Researcher: The target is small ribosomal subunit protein bS6 from Bacillota: MKKYEVLYILANNLDEAAKEAQIAKYEAIVTNAGGEVTTTKWGVKKLAYPINFKSEGYYVLTEFTANADLPLEIERQMRIAKDEVLRFMIVAKD

The starting nanobody, numbered sequentially along its chain, is: QVQLVESGGGLVQPGRSLRLSCAASGYTLGGQVVAWYRQAPGKQRELVASILSSGITLYADSVKGRFTISRDNGKNTVYLQMNSLKPEDTAVYYCNVRLGGYWGQGTQVTVSS

Here is the predicted structure of the unmutated complex.
Amino acid sequence: MKKYEVLYILANNLDEAAKEAQIAKYEAIVTNAGGEVTTTKWGVKKLAYPINFKSEGYYVLTEFTANADLPLEIERQMRIAKDEVLRFMIVAKD
Amino acid sequence: QVQLVESGGGLVQPGRSLRLSCAASGYTLGGQVVAWYRQAPGKQRELVASILSSGITLYADSVKGRFTISRDNGKNTVYLQMNSLKPEDTAVYYCNVRLGGYWGQGTQVTVSS
């Protein structure tokens, strides 16, 4: 398995339960595939420019191990979740 | 065997600067998420700053604009430049690689007149 990180921004108007549900969803995708996962909640931060008329977002960093196809599935799920995930970036680690 | 060693702490007056170093052996810090945490006596360890694999830097609101995290891959070292230090910055500072759970032993920073 290779190491990855995803930095993603949740819409800050989500309540705490909805934010946790999004985080849990992506962690479960990793653990169900047999990977390790660690999430760091950075919290509310000002955006450099508005996204979907929002000036703040809830920053989450998730580091994980996976086979190469899993990051593509996480991207697909985040792309579908347009109202919850404002932006994401997945990077393969060395 | 992975080892992270923090250095650069000390006793300084308010308004002064310190630069902390986190040097790694047995592990390559380049391309990894590295974070600085701090812990004051009787308090929980708190996240201060992180540098991501992409080079994106993130900061706690309490230190943004005063602290700068950076990486020198040639020296396998991550730095925390701490400017305009305040008494509330007094803590033991730890570097951390989150995935894998590696921590250093910490370096003491004391900001006092």

Modeller: All structures and binding outcomes here are computational predictions rather than measurements.

Researcher: What happens with G30N in the binder's CDR1 and S53Y in CDR2?

Modeller: Predicted affinity falls sharply. G30 only grazes target D94, whereas S53 hydrogen bonds to target E5 through both backbone and side chain. The variant has no reliable binding pose. Tyrosine may be too large for the serine's place, though the effects of the changes cannot be separated.

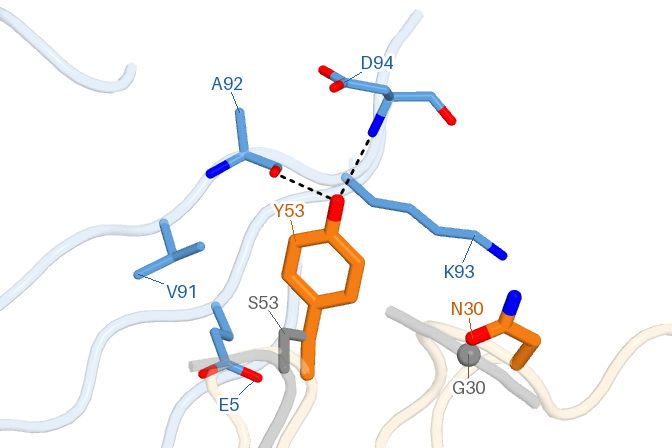
S53Y and G30N near target E5, K93 and D94, with old side chains gray, new ones orange and target residues blue. The close-ups each come from a single predicted structure, whose polar contacts are dashed; the text goes by what most predictions agree on, which may be fewer bonds.

Researcher: How about S50M with L52R, both in CDR2?

Modeller: This is a much poorer predicted binder. S50 rests against target W42, and L52 against target E5, L7 and L61. The new side chains cannot be placed with confidence, but methionine could crowd the tryptophan, and arginine would bring charge to a largely hydrophobic patch.

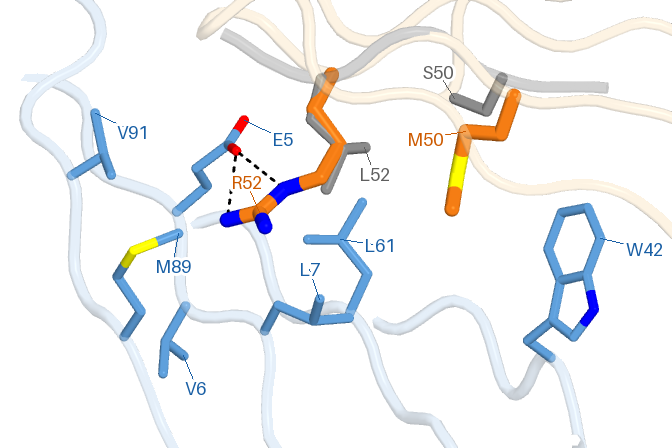
L52R and S50M beside target E5, L7, W42 and L61.

Researcher: And R98L alone, in CDR3?

Modeller: It is predicted to be strongly deleterious. R98 lies against target T38 and hydrogen bonds to T40. Leucine's side chain cannot make that bond, which may be why no convincing complex emerges.

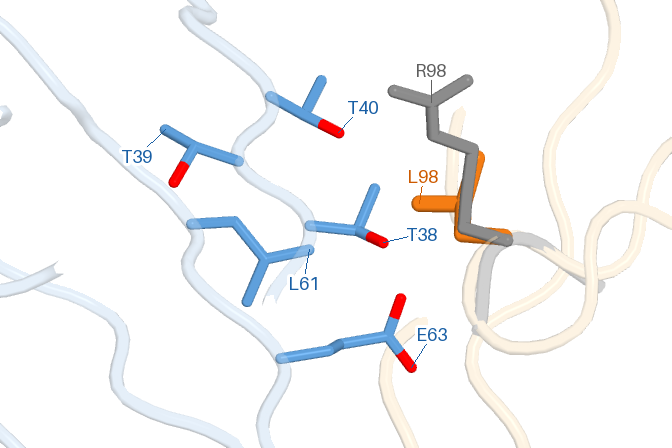
R98L beside target T38, T39 and T40.

Researcher: What do Q32N in CDR1 and S54T in CDR2 do?

Modeller: They are predicted to be neutral, so the starting design remains the running best. Q32 brushes target K3, K93 and D94, while the shorter asparagine brushes only K3. S54 skims target E5, M89 and V91, and threonine, with its extra methyl group, settles against V91.

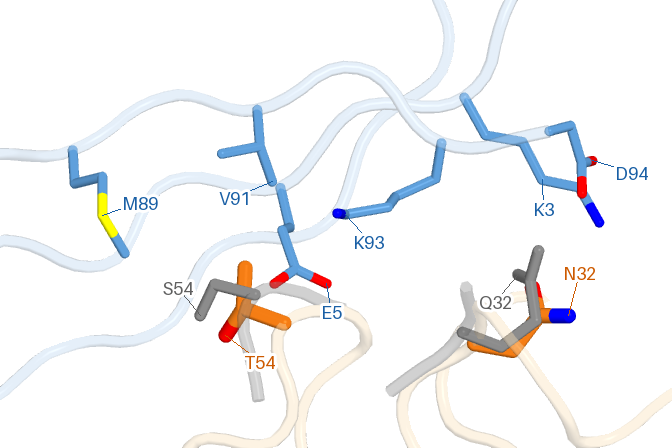
S54T and Q32N near target K3, M89, V91 and K93.

Researcher: Suppose S54T comes with L99F in CDR3.

Modeller: Predicted affinity increases, and this becomes the running best. T54 now sits against target M89 and V91. L99 contacts target K3, E63 and F64; the larger phenylalanine keeps these and reaches E36, V37, T38 and T65. Binder framework residue D61 also gains a salt bridge to target K45. Fuller packing plausibly helps, but neither change can take the credit alone.

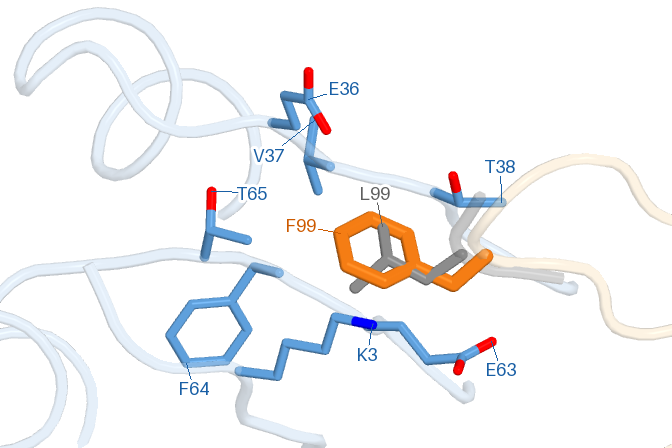
L99F among target K3, E36, T38, E63, F64 and T65.

Researcher: From there, what about T54D with F99L?

Modeller: Predicted affinity decreases greatly. T54's contacts with target M89 and V91, and F99's broad footprint, give way to an uncertain pose. Since leucine at 99 works in the starting model, aspartate is the likely cause: a carboxylate is a poor partner for methionine and valine.

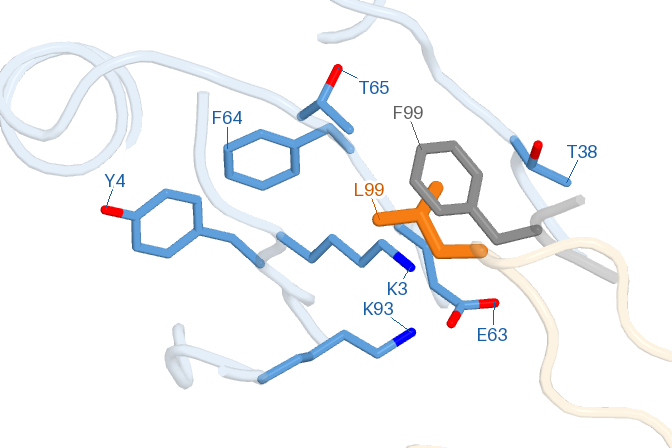
F99L near target K3, T38, E63 and F64.

Researcher: How does L58Y in CDR2 fare with R98T?

Modeller: The pair is predicted to be highly deleterious, with no dependable pose. In the running best, L58 leans on target W42 and K45, while R98 lies along target T38 and hydrogen bonds to T40 and the T39 backbone. Threonine is probably too short to reach these partners, and tyrosine may fit poorly at 58.

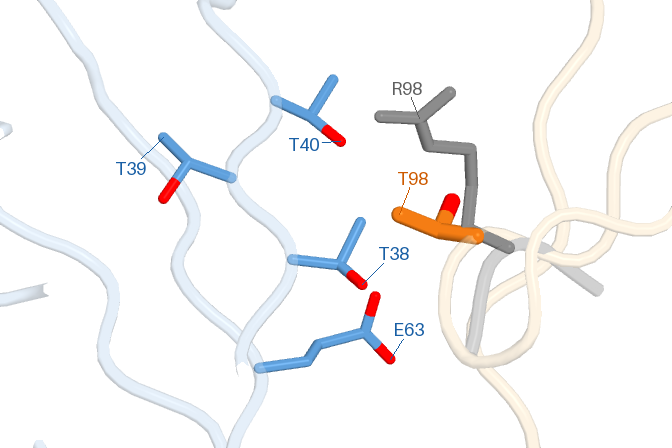
R98T beside target T38, T39, T40 and E63.

Researcher: Take V33R in CDR1 with Y59N in CDR2.

Modeller: That gives a far poorer predicted binder, whose placement is unresolved. V33 nestles against target L61 and E63, where arginine may lack room despite the attractive negative charge. Binder Y59 bonds to target K45 through its backbone, so that contact says little about the effect of asparagine.

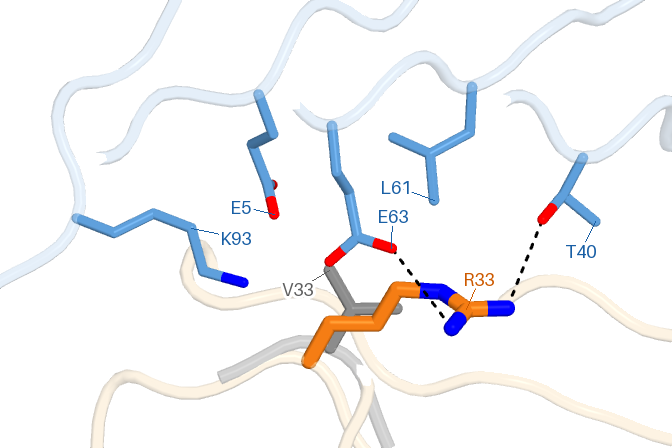
V33R near target E5, L61, E63 and K93.

Researcher: What about S50W and Y59L?

Modeller: Predicted affinity falls steeply, and the variant finds no clear pose. A bulky indole in place of the small S50 could collide with target W42. Leucine could in principle keep binder Y59's backbone bond to target K45, but may carry its own cost.

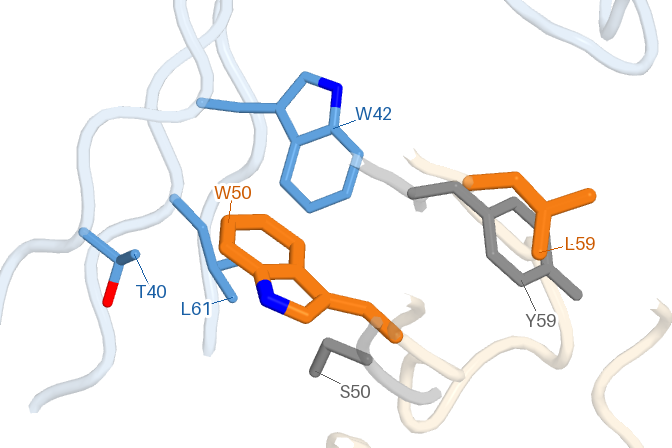
S50W and Y59L with target T40, W42 and L61.

Researcher: What does R98K do by itself?

Modeller: Predicted affinity is essentially unchanged, and the change is not kept. Lysine preserves the positive charge and the contact with target T38, but lacks arginine's hydrogen bonds to T39 and T40 here. A long, cationic side chain may therefore matter more than those particular bonds.

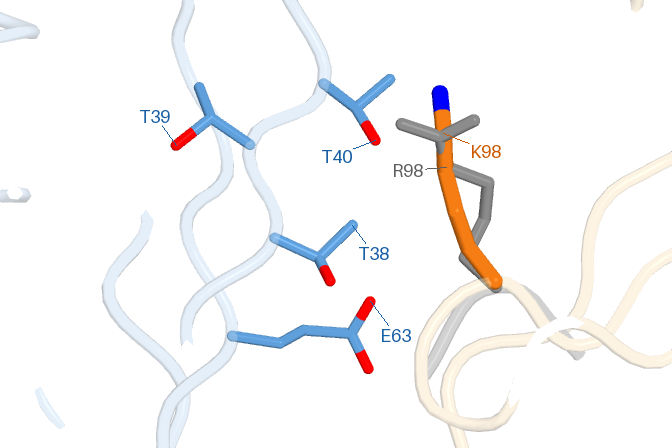
R98K alongside target T38, T39 and T40.

Researcher: And R98K together with F99L?

Modeller: Predicted affinity rises, giving a new running best with T54, K98 and L99. Lysine now matches arginine, lying on target T38 and bonding to T40 and the T39 backbone. Leucine covers less than phenylalanine but retains target K3, T38, E63 and F64. Comparison with R98K alone favors leucine in this setting, perhaps because a smaller neighbor lets lysine settle into place.

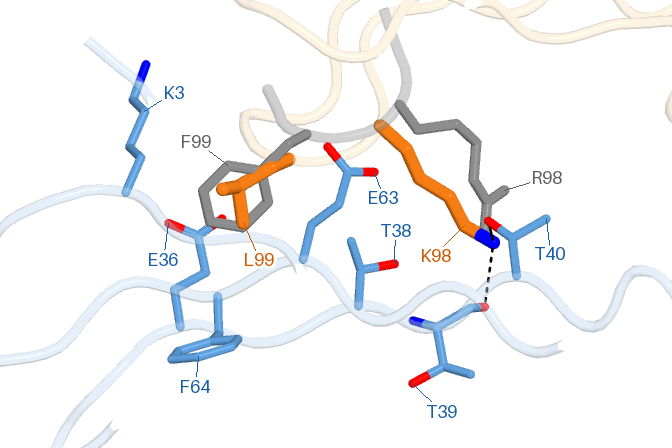
F99L and R98K near target K3, T38, T39, T40 and E63.

Researcher: How does that design respond to S50R?

Modeller: It becomes a much poorer predicted binder. Serine fits against target W42, whereas arginine leaves no trustworthy pose. This isolated change suggests little room at 50, in line with the methionine and tryptophan variants.

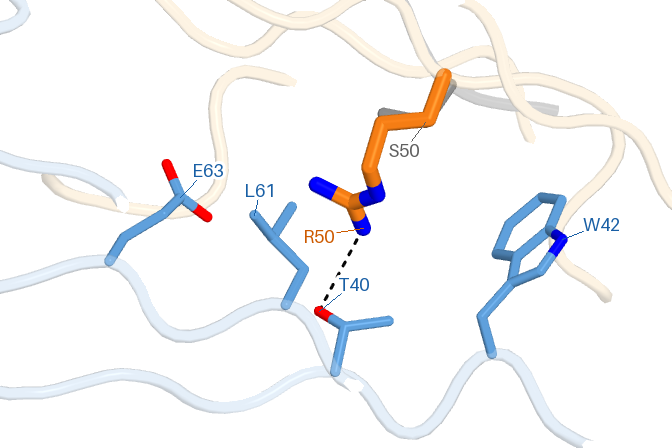
S50R near target T40, W42 and L61.

Researcher: What about K98L?

Modeller: Predicted affinity decreases sharply, and the binding geometry becomes uncertain. Leucine has neither lysine's charge nor its means of bonding to target T39 and T40. As with R98L, a purely hydrophobic side chain seems ill suited to this threonine-rich strand.

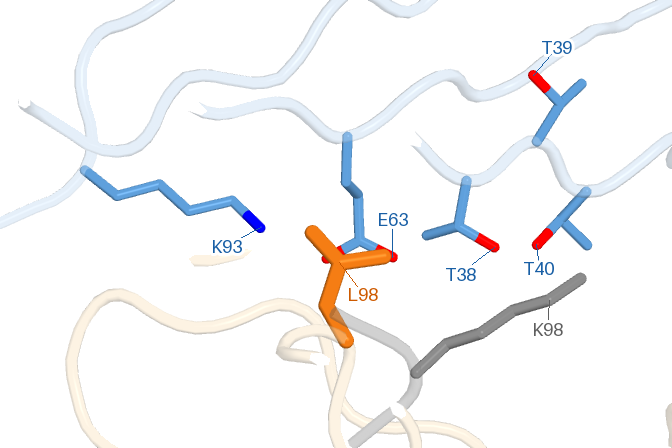
The K98L variant laid onto the earlier design's pose, beside target T38, T39 and T40.

Researcher: And G31L in CDR1 with Y59L?

Modeller: The combination is predicted to be deleterious. G31 grazes target K93 and D94, and L31 grazes E5 and K93. Binder L59 keeps the backbone bond to target K45, and binder S53 gains contact with target K93. These contacts do not explain the decline.

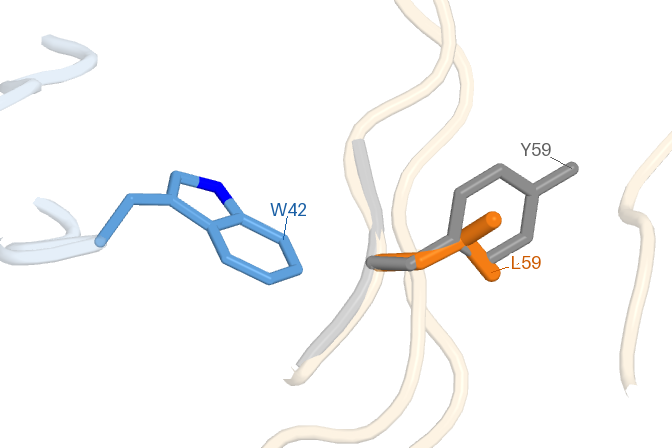
Y59L with target W42.

Researcher: What comes of G31D with G100T in CDR3?

Modeller: A large fall in predicted affinity, with no well-defined complex. G31 is only lightly in touch with target K93 and D94, and G100 has no lasting target contact. Aspartate might repel D94, or either glycine might permit a loop shape that other residues resist.

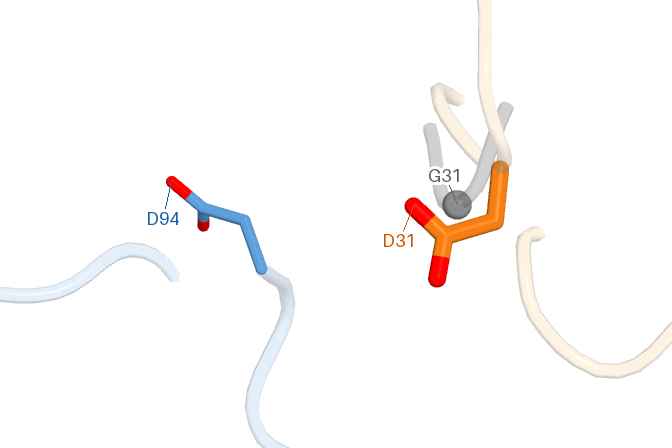
G31D near target D94.

Researcher: How about S50R combined with L99R?

Modeller: This is predicted to be severely deleterious. S50's fit against target W42, and L99's against target K3, T38, E63 and F64, give way to an unreliable pose. S50R does comparable harm alone, so arginine at 99 cannot be judged separately.

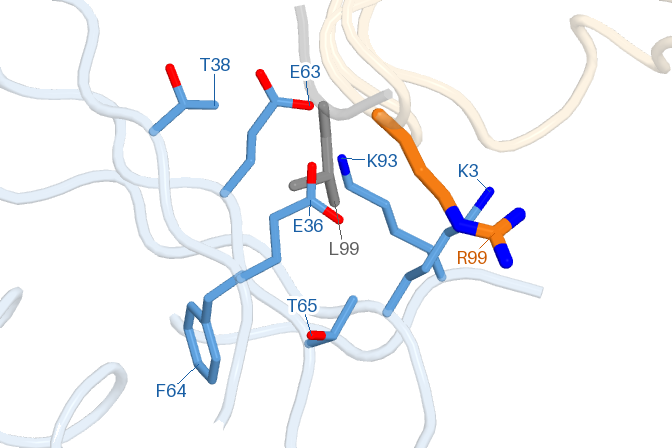
L99R, with the variant laid onto the earlier design's pose, near target K3, T38, E63 and F64.

Researcher: What does V33T do?

Modeller: It is predicted to be beneficial and joins the running best. Valine contacts target L61 and E63. Threonine, similar in size, gives up L61, keeps E63 and hydrogen bonds to target E5 and K93. Binder S53 also gains a hydrogen bond to K93. The new hydroxyl appears to engage these charged neighbors without adding bulk.

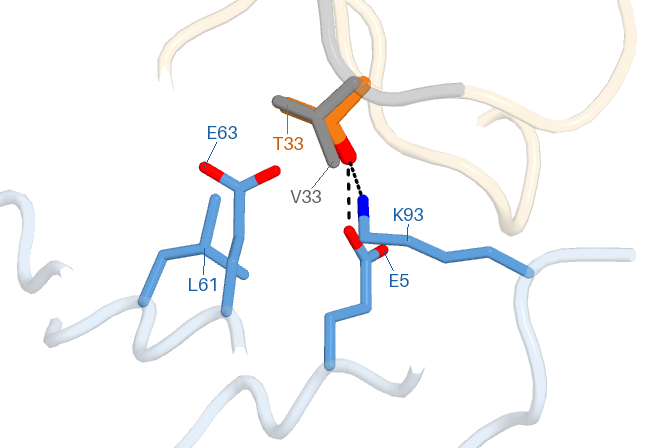
V33T among target E5, L61, E63 and K93.

Researcher: And L58F?

Modeller: Predicted affinity falls, so leucine stays. L58 rests on target W42 and K45; phenylalanine keeps W42 but trades K45 for the target's L7 and Y59. Binder L99 gains contact with target E36, and binder G100 a backbone bond to it, while binder S53 loses its bond to target K93. The ring may shift the binder in a way that costs more than it gains.

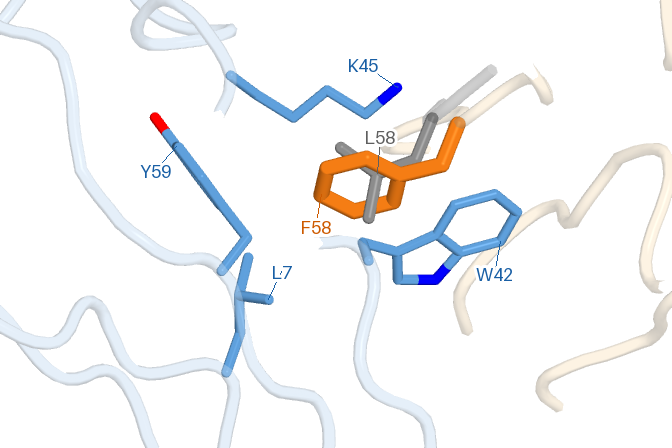
L58F beside target L7, W42, K45 and Y59.

Researcher: Which design is best overall?

Modeller: The one carrying V33T, S54T and R98K, a far better predicted binder than the start, with a confidently modelled interface: QVQLVESGGGLVQPGRSLRLSCAASGYTLGGQTVAWYRQAPGKQRELVASILSTGITLYADSVKGRFTISRDNGKNTVYLQMNSLKPEDTAVYYCNVKLGGYWGQGTQVTVSS

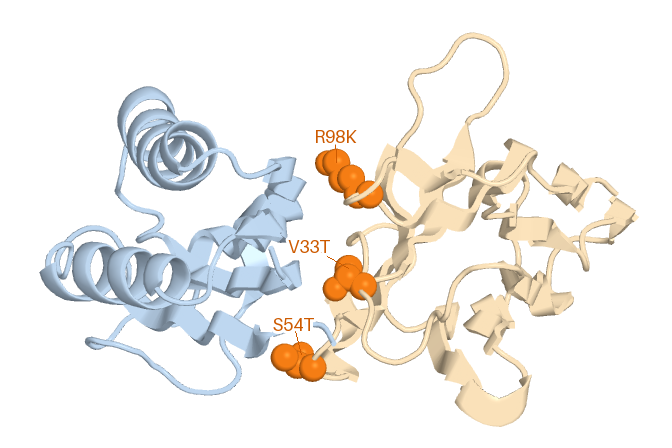
The whole final complex, with the target pale blue, the binder pale orange and side chains that differ from the start as orange spheres.

Researcher: What does this target want from a binder?

Modeller: The predictions favor small hydroxyl-bearing residues at binder positions 33 and 53, hydrogen bonding to target E5 and K93. Nearby, they favor modest nonpolar surfaces, with binder L52 on target L7 and L61, and binder T54 on target M89 and V91. Binder L47, S50 and L58 surround target W42, while target K45 is held by the backbone of binder Y59 and a salt bridge from binder D61. In CDR3, position 98 is best long and positive, reaching along target T38 to T40, and with lysine there, leucine is preferred at 99, against target K3, T38, E63 and F64.

The predictions argue against bulk at binder position 50, aspartate at 54, phenylalanine at 58 and leucine at 98. Arginine at 33 or 52, tyrosine at 53, and replacing Y59 or the glycines at 30, 31 and 100 also look risky, though that evidence comes only from paired changes. Overall, they favor small adjustments that match the local chemistry over side chains that simply touch more of the target.